# Exploring a minibinder for Alba, mutation by mutation

The target is Alba, a DNA/RNA-binding protein from Thermoproteota.

Target sequence: MSSQPKAPKTIILGNRPLRDYLLESIVSLNRESDVIEILGRGRHIYRAVNLYNMLSSRLGDRISIKNVEIGSMLIRNRRVSYIKITIQRI

Starting binder sequence: VRFSPEEQMRILRRALRYLEAALARIEAGEQDDDDGYDEDIARGLRILIRALRRQLREAERRAAAQ

Predicted structure:
Amino acid sequence: MSSQPKAPKTIILGNRPLRDYLLESIVSLNRESDVIEILGRGRHIYRAVNLYNMLSSRLGDRISIKNVEIGSMLIRNRRVSYIKITIQRI
Amino acid sequence: VRFSPEEQMRILRRALRYLEAALARIEAGEQDDDDGYDEDIARGLRILIRALRRQLREAERRAAAQ
């Protein structure tokens, strides 16, 4: 009642190869949390979707989408779209 | 925690409504994206929507078999 659960692990996509984020995602789901979030902004939105597809291909029905959030924010006079895909281990 | 087929159907339907609305806005030219990735975003959304529709059909089959 008085405490908040810890936030899920959030994986923020940057310029590294998707293989690195895939490994981080699998490790996090196996060792740290039942729930991860994949966050992709701008050009990384498509990459976030690809990462989800790679995870889904590797882990199959051992994971499920919990939520998808799409929005945008203003950064230095530019609106930058994002996607956040929340994945739960079953 | 395992999701029942009915719970998975609810989650997938909600996600699809979000994604389909977002795609429609981009296709209508209403999405503000100053970084020039509108087509990449739309392509990504179409791929994800297709994947989630497949998962929804699978969940529906499991629910009907029970």
């Amino acid at each position: 009642m008085s405490s908040q659960p810890k936030a899920p692990k959030t994986i923020i996509l940057g310029n590294r190869p998707l293989r690195d984020y895939l490994l981080e995602s699998i490790v996090s789901l196996n060792r740290e949390s039942d729930v991860i979030e994949i966050l992709g902004r701008g050009r990384h939105i498509y990459r976030a979707v690809n990462l989800y597809n790679m995870l889904s291909s590797r882990l199959g029905d051992r994971i499920s989408i919990k939520n998808v959030e799409i929005g945008s924010m203003l950064i230095r006079n530019r609106r930058v779209s994002y996607i956040k895909i929340t994945i739960q281990r079953i | 925690v395992r999701f029942s087929p009915e719970e998975q159907m609810r989650i997938l339907r909600r996600a699809l409504r979000y994604l389909e609305a977002a795609l429609a806005r981009i296709e209508a030219g209403e999405q503000d994206d100053d970084d020039g990735y509108d087509e990449d975003i739309a392509r990504g959304l179409r791929i994800l929507i297709r994947a989630l529709r497949r998962q929804l059909r699978e969940a529906e089959r499991r629910a009907a078999a029970q």

All structures and outcomes described here are computed predictions, and none has been checked in the lab.

## 1. I to R at position 41

Mutating I to R at position 41 lowers predicted affinity, so the starting sequence remains the working design. I41, in the binder's second helix, rests against the target's I45. With arginine there, the model cannot place the binder confidently. A long, charged side chain is probably a poor partner for this hydrophobic spot.

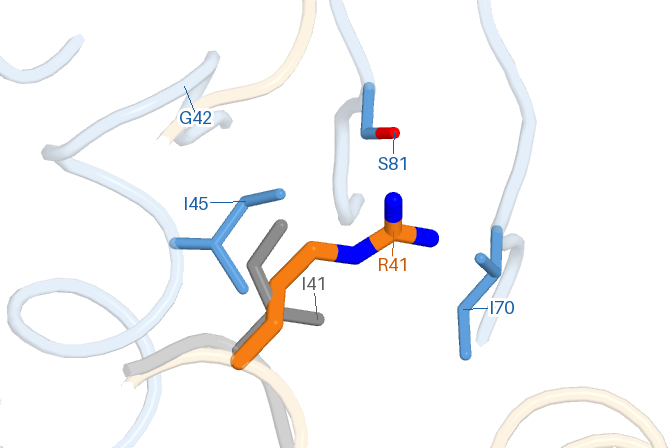
I to R at position 41, overlaid on the earlier pose, with the old side chain gray, the new one orange and target residues G42, I45, I70 and S81 blue. Here and below, any dashes link polar atoms that lie close in one sampled model; some don't hold up in repeat predictions, and the text doesn't count them.

## 2. Y to D at position 37

The design with Y to D at position 37 ranks worse. The tyrosine, also in the second helix, lies against the target's G42 and R43, while the aspartate variant has no reliable binding arrangement. Glycine leaves backbone exposed for a flat ring to cover, something a short carboxylate is unlikely to do well.

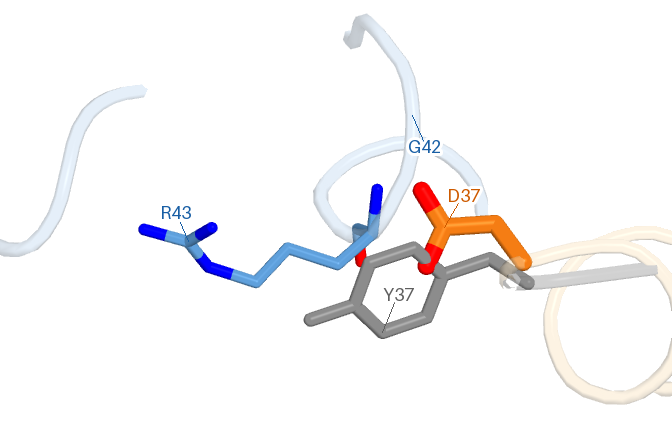
Y to D at position 37, beside target residues G42 and R43.

## 3. D to K at position 34

The calculation disfavors D to K at position 34. D34 sits in the loop between the binder's helices and only grazes the target's R79. The lysine variant's placement is uncertain, but a positive charge near the target's R78 and R79 could plausibly be repelled.

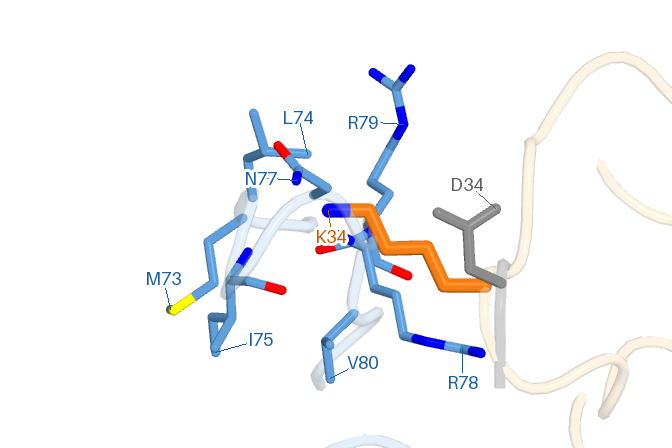
D to K at position 34, overlaid on the earlier pose near target residues N77, R78, R79 and V80.

## 4. Y to E at position 37

With Y to E at position 37, the binder is less likely to bind, by the model. The ring that covers the target's G42 and R43 is gone, and no convincing complex emerges. Glutamate reaches farther than aspartate, yet both rank below tyrosine, suggesting that a negative charge cannot replace aromatic packing here.

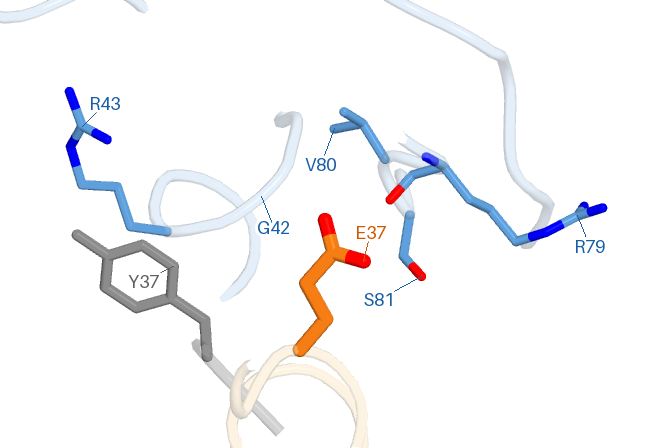
Y to E at position 37, with target residues G42, R43, R79, V80 and S81.

## 5. D to E at position 32 and D to N at position 40

Combining D to E at position 32 with D to N at position 40 leaves the ranking about the same. In the binder's loop, E32 keeps the salt bridge to the target's R79 but loses the packing against it. In the second helix, N40 forms a hydrogen bond to the backbone of the target's Y46, which D40 only brushes. These effects may be small or may cancel, and neither mutation is kept.

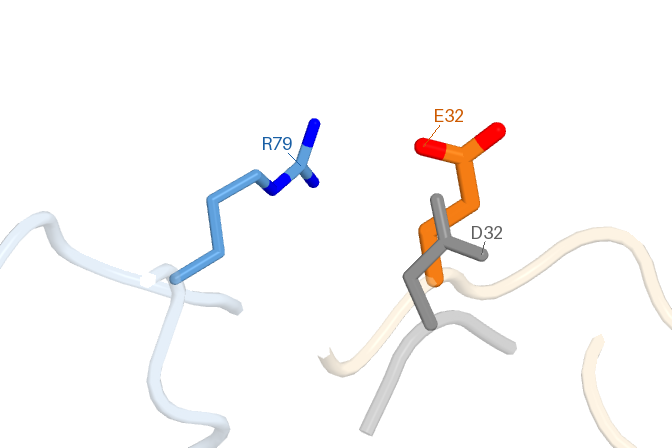
D to E at position 32, next to target residue R79.

## 6. G to Y at position 44

Predicted affinity is lower with G to Y at position 44. This glycine in the second helix makes only faint contact with the target's Y46 and V49, and the model finds no dependable fit for the tyrosine variant. The helix may pass too close to the target to accommodate a large ring.

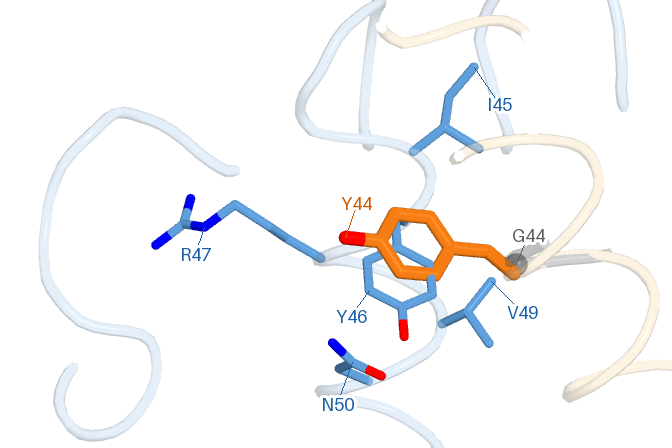
G to Y at position 44, overlaid on the earlier pose near target residues I45, Y46, V49 and N50.

## 7. D to S at position 40

Changing D to S at position 40 gives a design that ranks worse. D40 hardly meets the target's Y46, and the serine variant cannot be positioned with confidence, so the contacts do not explain the result. Since asparagine is tolerated in design 5, loss of charge alone seems an unlikely cause.

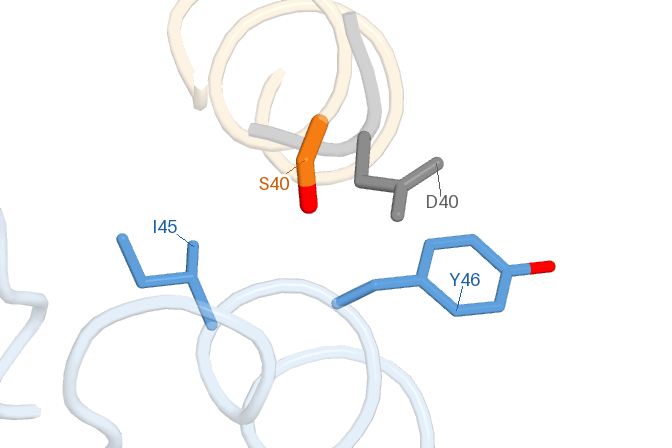
D to S at position 40, with target residues I45 and Y46.

## 8. A to Y at position 22

The mutation A to Y at position 22 makes predicted affinity far higher. Alanine, in the binder's first helix, scarcely reaches the target's I70, whereas tyrosine lies across I70 and G71 on a target strand. The ring appears to cover surface that alanine leaves open.

Elsewhere, the binder's D33 and I41 gain contacts with the target's S81, while its F3 and L19 lose their packing against the target's Q88 and I70, respectively. This becomes the working design.

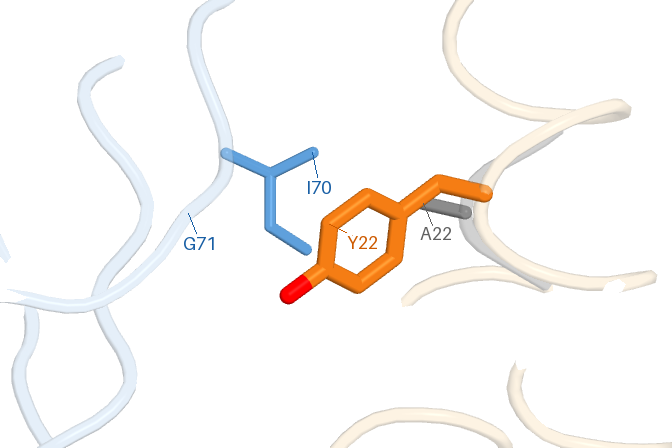
A to Y at position 22, beside target residues I70 and G71.

## 9. Y to W at position 22

A design carrying Y to W at position 22 ranks far worse. Tryptophan still meets the target's I70 but trades G71 for I45. The binder's L19 regains its contact with the target's I70, while binder residues Y18, I41 and L45 all lose packing. The larger ring system probably disturbs the surrounding fit, and Y22 stays.

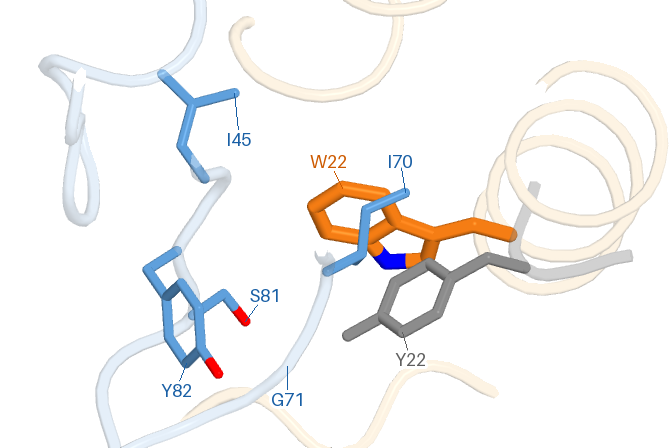
Y to W at position 22, among target residues I45, I70, G71, S81 and Y82.

## 10. R to K at position 43

Predicted affinity is essentially unchanged by R to K at position 43. Either side chain extends from the binder's second helix to lean on the target's Y46. Both are long and positively charged, which may make them interchangeable against this ring. The working design keeps arginine.

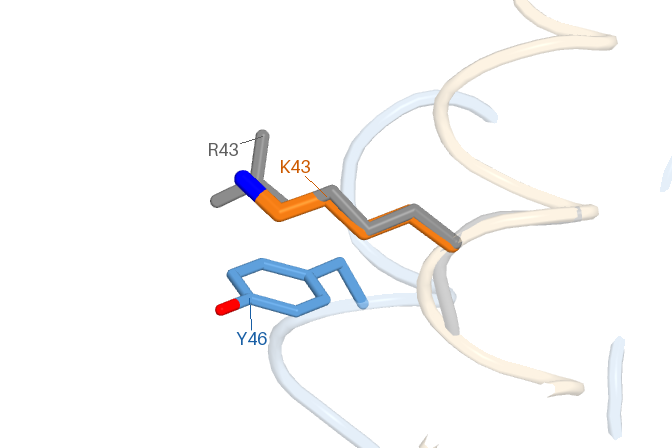
R to K at binder position 43, next to target residue Y46.

## 11. V to Y at position 1 and L to F at position 48

Together, V to Y at position 1 and L to F at position 48 are strongly favored by the calculation. The binder's first residue only skims the target's Q88, R89 and I90, before and after. In the second helix, F48 keeps leucine's contacts with the target's V49 and Y52 and also reaches I65, V68, I83 and I85, a hydrophobic pocket between helix and strands.

The binder's F3, A15 and L19 gain packing too, although its Y18 loses contact with the target's E69 and I70. Filling the pocket is a plausible explanation, but this design cannot separate the mutations. Both carry forward.

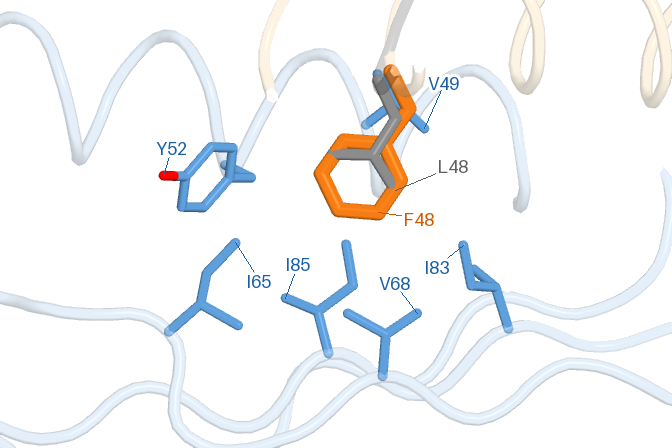
L to F at position 48, with target residues V49, Y52, I65, V68, I83 and I85.

## 12. D to G at position 35

By the model, D to G at position 35 makes binding far less likely. In the working design, this loop aspartate forms a salt bridge with the target's R78. Glycine cannot supply that charge, and the modelled complex becomes uncertain. Extra flexibility in the loop may add to the cost.

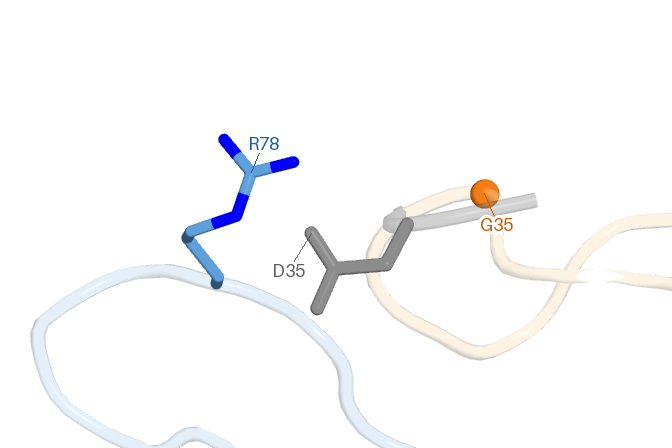
D to G at position 35, overlaid on the earlier pose beside target residue R78.

## 13. D to E at position 34

Predicted affinity is far lower after D to E at position 34. By now, the binder's D34 nestles against the target's R78 and R79, with hydrogen bonds to both and a salt bridge to R79. Glutamate keeps the packing and hydrogen bonds but loses the salt bridge, and the binder's neighboring Q31, D32 and D33 lose contacts as well. Taken with the lysine result, this suggests that both charge and length matter.

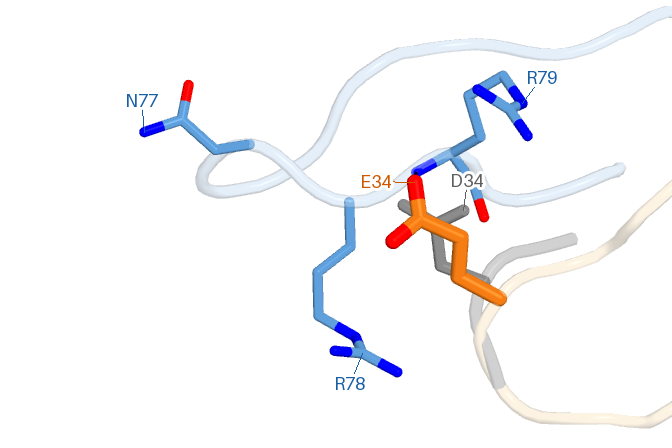
D to E at position 34, with target residues N77, R78 and R79.

## 14. A to T at position 51

With A to T at position 51, the design ranks better. Alanine, in the second helix, is just within reach of the target's N53. Threonine forms a hydrogen bond to that residue and presses against the target's Y52, so its hydroxyl and methyl groups seem to suit this partly polar surface. The binder's Q55 also gains packing with the target's Y52 and a hydrogen bond to S56. T51 joins the working design.

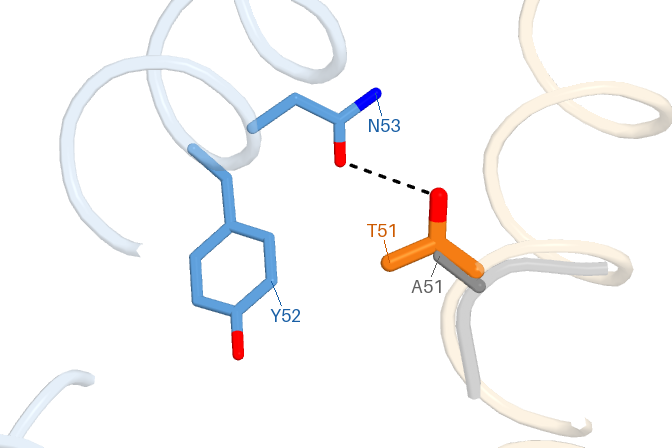
A to T at position 51, beside target residues Y52 and N53.

## 15. Y to F at position 22

The calculation is largely indifferent to Y to F at position 22. Phenylalanine sits against the target's I70, G71 and S81 but lacks tyrosine's hydrogen bonds to the G71 backbone and S81. The binder's Q31 and Q55 also give up some contacts. Alongside alanine and tryptophan, this points to ring size mattering more than the hydroxyl. Tyrosine is retained.

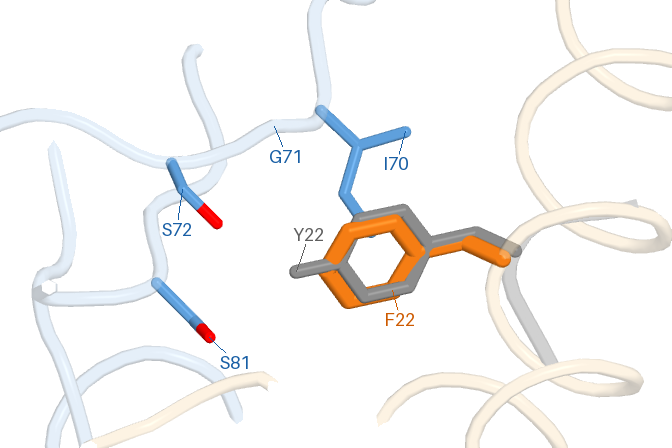
Y to F at position 22, with target residues I70, G71, S72 and S81.

## 16. D to L at position 32

Mutating D to L at position 32 gives higher predicted affinity. This loop residue keeps its backbone hydrogen bond to the target's S81 and adds one to S72. The binder's Y22 gains contacts with those same serines, while its L45 loses packing against the target's I70. Because leucine's bonds run through its backbone, the benefit may come indirectly from how the loop settles. L32 is carried forward.

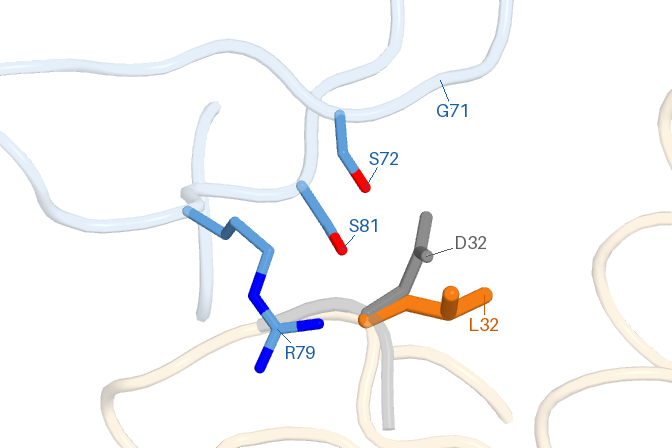
D to L at position 32, near target residues G71, S72, R79 and S81.

## 17. L to G at position 32 and F to G at position 48

The pairing of L to G at position 32 and F to G at position 48 ranks worse. G32 loses the hydrogen bonds to the target's S72 and S81 and merely brushes R79. G48 vacates the hydrophobic pocket, leaving a glancing contact with the target's V49. A looser loop, an empty pocket or a less stable helix could each contribute. Neither mutation is kept.

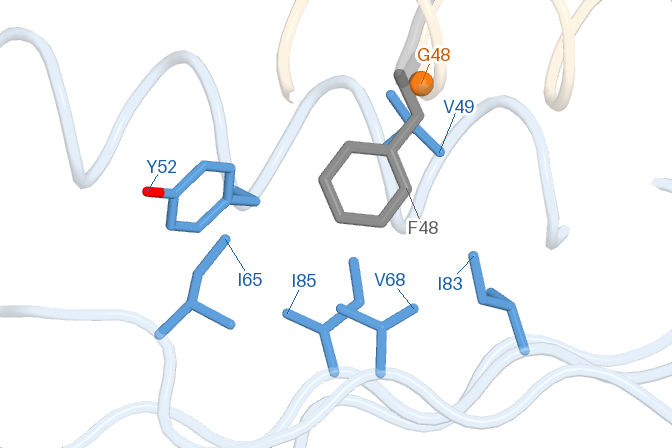
F to G at position 48, with target residues V49, Y52, I65, V68, I83 and I85.

## What Alba wants from a binder

Design 16 is the best overall and ranks far better than the start. It carries V to Y at position 1, A to Y at position 22, D to L at position 32, L to F at position 48 and A to T at position 51.

Final binder sequence: YRFSPEEQMRILRRALRYLEAYLARIEAGEQLDDDGYDEDIARGLRIFIRTLRRQLREAERRAAAQ

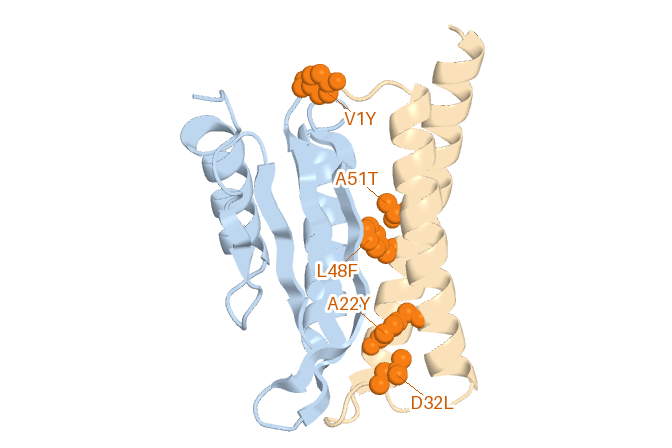
The final complex, with the target pale blue, the binder pale orange and side chains that differ from the start as orange spheres.

On the binder's helices, the predictions favor tyrosine or phenylalanine at position 22 over the target's I70 and G71, tyrosine at 37 against the target's G42 and R43, and hydrophobic isoleucine at 41 beside the target's I45. Threonine at 51 suits the target's Y52 and N53, and position 43 accepts arginine or lysine. Phenylalanine at 48 fills the modelled hydrophobic pocket, although its effect is never isolated.

In the binder's loop, the predictions favor aspartates at 34 and 35, facing the target's R79 and R78, and leucine at 32, where the backbone makes the bonds.

They disfavor extra bulk in the form of tryptophan at binder position 22 or tyrosine at 44, as well as acidic residues at 37, serine at 40 and arginine at 41. They also argue against glycine at 35 and against lysine or even the closely related glutamate at 34.